The target was a GCN5-related N-acetyltransferase from Bacillota, a member of a family that transfers acetyl groups from acetyl-CoA. Its binding site was a largely hydrophobic patch with a polar rim, approached by a 90-residue minibinder.

Target sequence: MNENYRIARLNIDSIKKYGALDLVWKIFEEFEAPDYPDEGIEEFRKFLDFETIKQKISRNEMFFWGCFSGDAIVGVIAARQPCHISLLFVNKEHHRRGIGRELFHTVTSFYAAAGIHQEITVHSSPYAVEVYHKLGFVDTDTEQLLNGIRFTPMKYILR

Starting binder: MGPEEFRRRTERVIAEARELAAAVENEEVRDLARNLARRLEEALSAGDREAVEAVLEVFLWHLSQRAPLVGPERMAGLRRLFSLMEEPGS

Binder helix 3 lay across target F63, F110, Y111, A114 and I116, while helix 2 reached the target loop at G115. All structures and shifts in binding were computed, not measured. Each trial altered the parent, meaning the best design up to that point.

## Trial 1: E57W+V58S

Binder E57 formed a salt bridge with target R9, and V58 rested against target F110, Y111 and A114. With E57W+V58S in place, predicted binding was far worse, and the parent was kept. W57 spread over the target's aromatic rings, while S58 hydrogen-bonded to target H117, which lost its bond to binder H62. These contacts probably could not repay the combined loss of the salt bridge and valine's nonpolar fit.

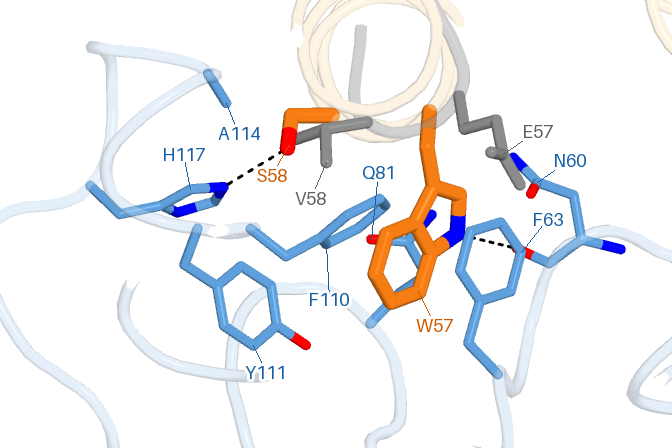
E57W+V58S near target F63, F110, Y111 and H117, with old side chains gray, new ones orange and target residues blue. Dashes in these pictures mark polar contacts in a single prediction; only those that persist from model to model count as bonds in the text.

## Trial 2: V58F+F59M

Binder V58 occupied the aromatic patch, and F59 leaned on target I116. When V58F+F59M was applied, the modelled association weakened greatly, and the pair was dropped. No reliable bound arrangement emerged, so crowding by the larger ring at 58 remained a conjecture.

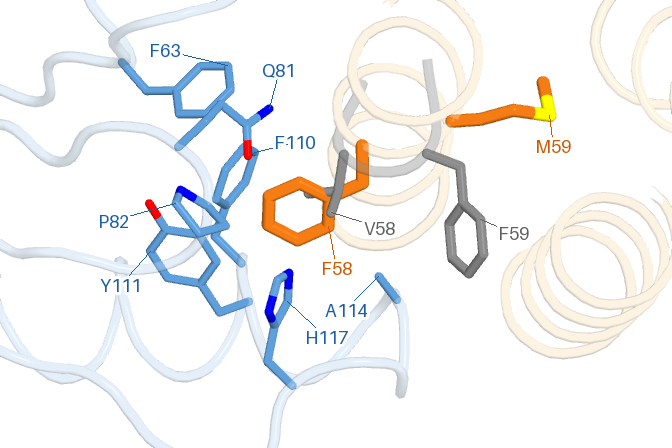
V58F+F59M with target F63, F110, Y111 and A114.

## Trial 3: F59K+W61N

Binder F59 covered target I116, and W61 lay against target Q81 and P82. All told, the F59K+W61N variant was predicted to bind far more weakly and was set aside. Its placement on the target was uncertain, but trading two aromatic side chains for polar ones plausibly removed much of the surface that helix 3 could bury.

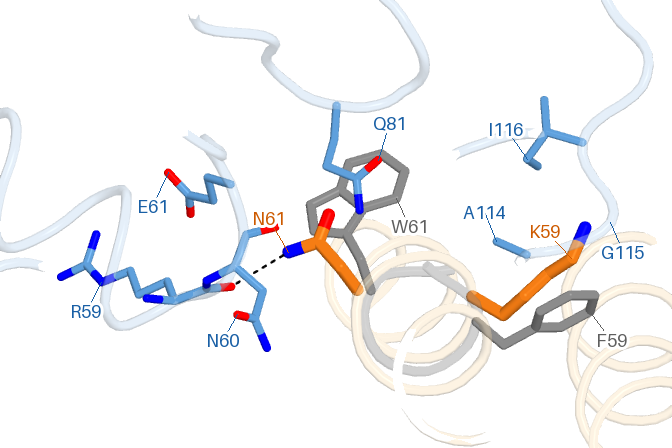
F59K+W61N with target N60, Q81 and I116.

## Trial 4: L20F+E57D

Binder L20, in helix 1, had no lasting target contact, whereas E57 engaged target R9, N60 and F63. The computed result of L20F+E57D was an improvement in binding, and this variant became the parent. D57 preserved the same interactions, and F20 stayed off the interface. The shorter acid may have held its salt bridge with less loss of freedom, but the contacts did not explain the gain.

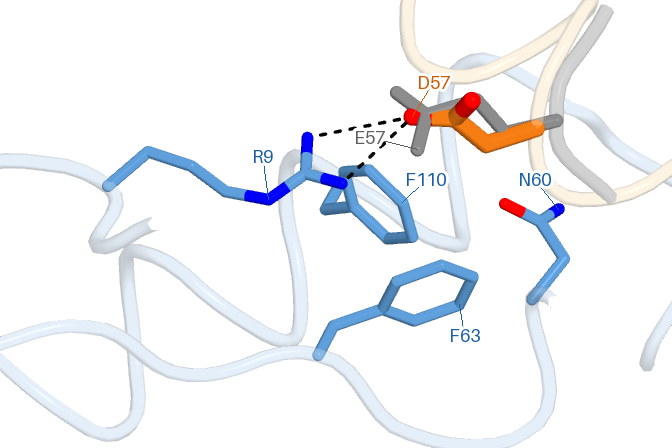
E57D with target R9, N60 and F63.

## Trial 5: V58Q+H62P

Binder V58 sat on the aromatic patch, while H62 touched target I116 and hydrogen-bonded to target H117. Carrying V58Q+H62P, the binder was expected to bind worse, so the parent stood. Q58 kept valine's neighbors and added hydrogen bonds, but P62 only grazed the target. Proline could not replace the histidine's bond and may also have distorted helix 3.

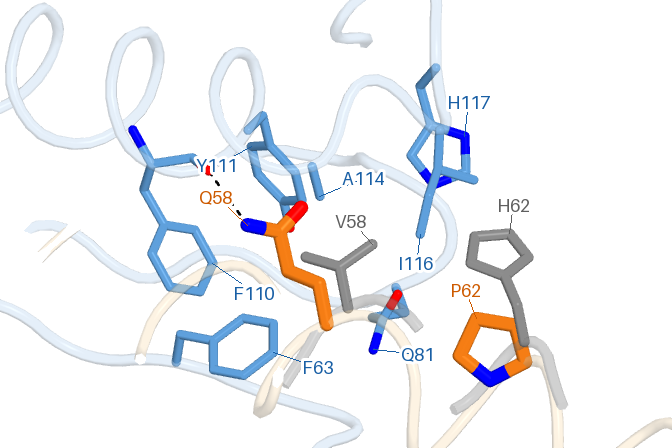
V58Q+H62P with target F110, Y111, I116 and H117.

## Trial 6: A51F+V55T

Binder A51 and V55, in helix 3, brushed target A113, with V55 also near target A114. Once A51F+V55T was introduced, predicted binding fell sharply, and neither change was kept. F51 pressed on target A113, and T55 hydrogen-bonded to that residue's backbone, as did binder R39, which left target G115. Added bulk and polarity may have unsettled this edge of the interface.

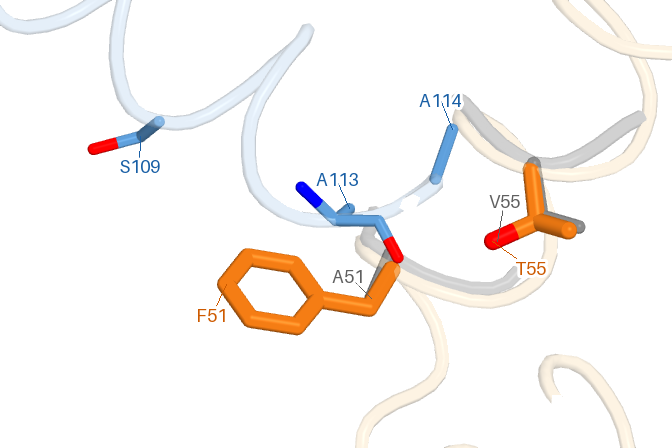
A51F+V55T with target S109, A113 and A114.

## Trial 7: R39W+A51M

Binder R39 reached from helix 2 to hydrogen-bond with the backbone of target G115, while A51 skimmed target A113. Overall, R39W+A51M bound far more weakly in the prediction and was discarded. No dependable pose was found, though a rigid indole might have fitted the target loop less readily than flexible arginine.

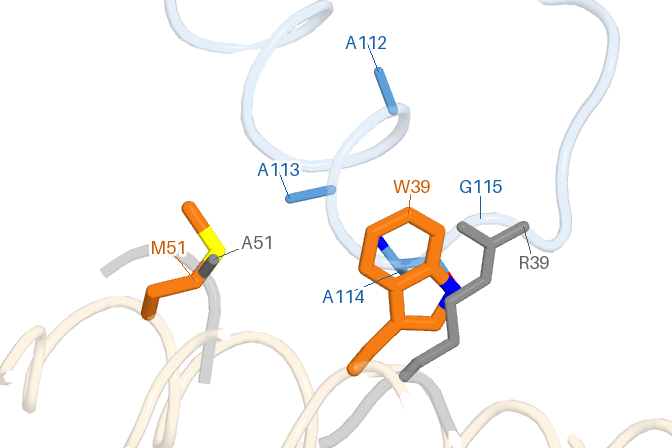
R39W+A51M with target A113, A114 and G115.

## Trial 8: F59V+W61V

Binder F59 contacted target A114 and I116, and binder W61 covered target E61, Q81 and P82. Taking on F59V+W61V brought a large predicted loss of binding, leaving the parent in place. V59 retained only target I116, and V61 met target N60 and Q81 but missed P82. Valine's short reach and modest helix propensity probably outweighed the new contacts made elsewhere.

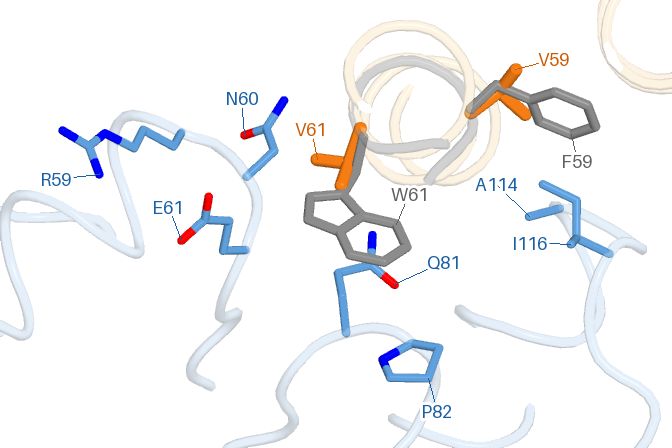
F59V+W61V with target Q81, P82, A114 and I116.

## Trial 9: N35L+F59Y+S64A

Binder F59 lay on target A114 and I116, while N35 in helix 2 and S64 in helix 3 had no persistent target partners. With N35L+F59Y+S64A, the binder was predicted to bind better, and all three changes were carried forward. Y59 kept the ring's packing and added a hydrogen bond to the backbone of target A114. L35 grazed target G115, A64 remained uninvolved, and binder V58 gained target F63 and Q81. The tyrosine hydroxyl was a plausible contributor, although its effect was not isolated.

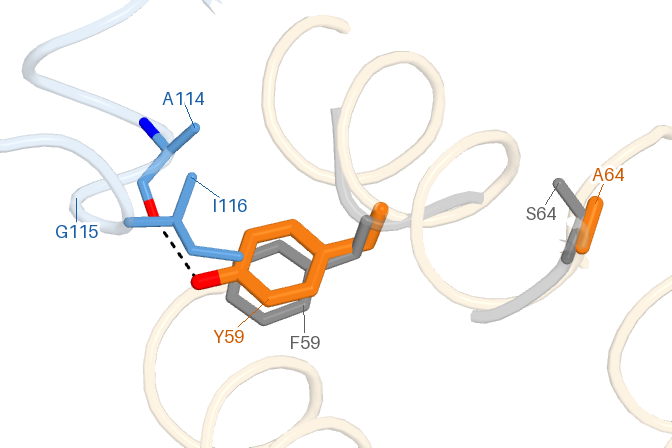
F59Y+S64A with target A114, G115 and I116.

## Trial 10: F82K+P88V

Binder F82 and P88 belonged to helix 4, and neither made sustained contact with the target. When F82K+P88V was applied, modelled binding strengthened, giving a new parent. Both positions stayed outside the interface, yet binder L35 now met target I116, and binder L60 met target N60. The benefit was presumably indirect, perhaps through a more regular helix 4 without proline.

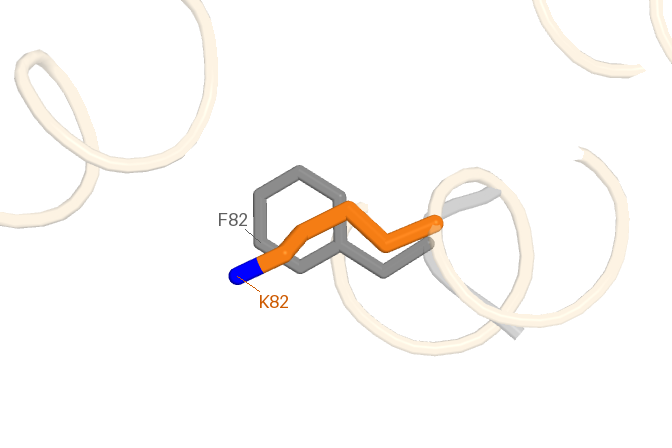
F82K, with no target residue close enough to be drawn.

## Trial 11: R39K+Y59Q

Binder R39 now rested on target A114, while Y59 bonded to that residue's backbone and also touched target I116. On balance, the R39K+Y59Q variant was predicted to bind about the same, and the parent was retained. K39 kept the contact with target A114, whereas Q59 held only target I116, joined there by binder L32. The tyrosine's hydrogen bond thus seemed dispensable in this setting.

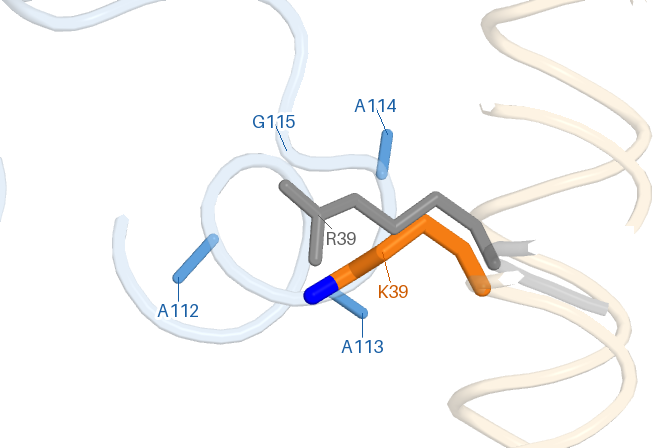
R39K with target A113, A114 and G115.

## Trial 12: V55W+Y59E

Binder V55 lightly touched target A113 and A114, next to where Y59 engaged target A114 and I116. The modelled consequence of V55W+Y59E was a severe loss of binding, and the pair was rejected. W55 reached target A114 and I116, E59 scarcely met the target, and binder R39 lost its packing. Tryptophan may have crowded its neighbors, and a carboxylate was probably ill suited to nonpolar side chains and backbone carbonyls.

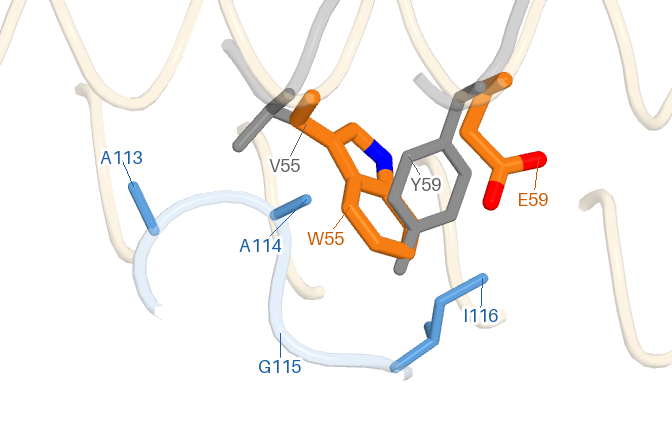
V55W+Y59E with target A113, A114 and I116.

## Trial 13: A54M+V55I

Binder A54 set its methyl group against target F110, and V55 bordered target A113 and A114. With A54M+V55I in place, computed binding was far worse, so the parent remained. M54 still met target F110 and I55 settled on target A113, but binder L60 parted from target N60. The larger side chains may have propped helix 3 away from a close fit.

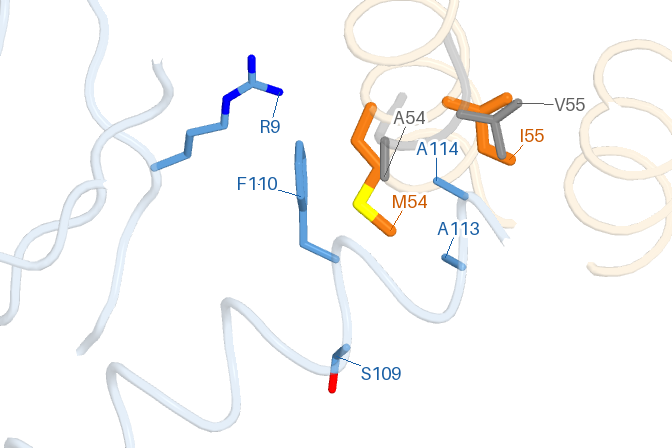
A54M+V55I with target F110, A113 and A114.

## Trial 14: D57R+Y59H

Binder D57 paired with target R9 and touched target F63, while Y59 bonded to the backbone of target A114. Under D57R+Y59H, predicted binding persisted roughly unchanged, and the parent was not replaced. H59 reproduced the tyrosine's contacts. R57 brought a like charge close to target R9, but it hydrogen-bonded to target N60, and binder E53 took over the salt bridge, which plausibly offset the repulsion.

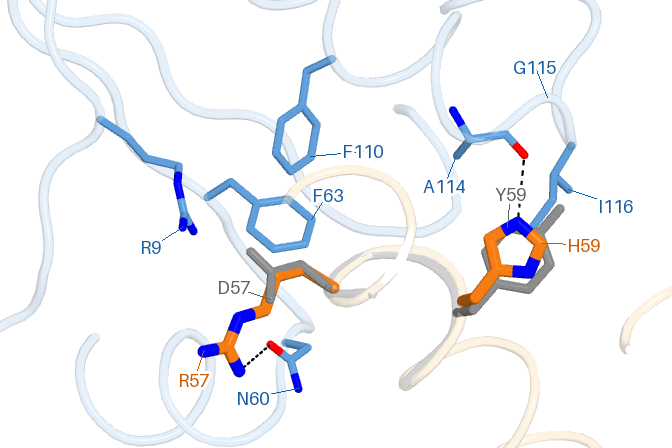
D57R+Y59H with target R9, N60, A114 and I116.

## Trial 15: A51Q+V55F

Binder A51 and V55 made only glancing contact around target A113. All told, the A51Q+V55F variant was expected to bind more weakly and was not adopted. Q51 remained peripheral and F55 lay on target A113 and A114, but binder V58 lost target Y111 and A114, and binder R39 also lost its packing. Bulk at the edge apparently came at the expense of the center.

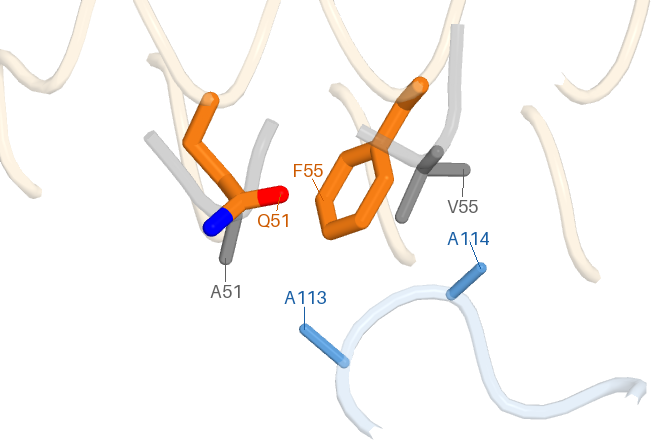
A51Q+V55F with target A113 and A114.

## The resulting design

The best design came from trial 10 and combined L20F+N35L+E57D+F59Y+S64A+F82K+P88V. It was predicted to bind far better than the starting binder, with a confidently modelled interface.

Final binder: MGPEEFRRRTERVIAEAREFAAAVENEEVRDLARLLARRLEEALSAGDREAVEAVLDVYLWHLAQRAPLVGPERMAGLRRLKSLMEEVGS

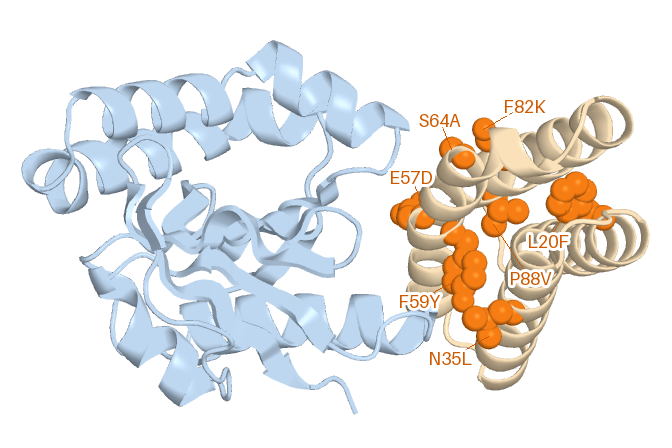
The whole final complex, with the target pale blue, the binder pale orange and side chains that differ from the start as orange spheres.

## What the target favored

The predictions favored a closely seated helix 3, with compact nonpolar side chains facing the target helix: binder A54 on target F110, and V58 among target F63, F110, Y111 and A114. Larger residues served the loops, with binder W61 over target Q81 and P82, and H62 hydrogen-bonded to target H117. Position 59 suited a ring able to cover target I116 and donate a hydrogen bond to the backbone of target A114, as tyrosine and histidine did, although glutamine was tolerated alongside R39K.

At the rim, the models favored an acid near target R9, supplied by binder D57 or apparently by E53. Helix 2 contributed leucine at 35 and a long, flexible basic residue at 39. Changes away from the interface also improved predicted binding.

The predictions argued against added bulk at binder 51, 54 or 55, replacement of V58 or W61, tryptophan at 39 or 57, a charge at 59, and proline at 62. Because every trial combined changes, these cautions were inferences about individual positions. Repeatedly, fresh contacts at the edge failed to improve on the close fit of small side chains.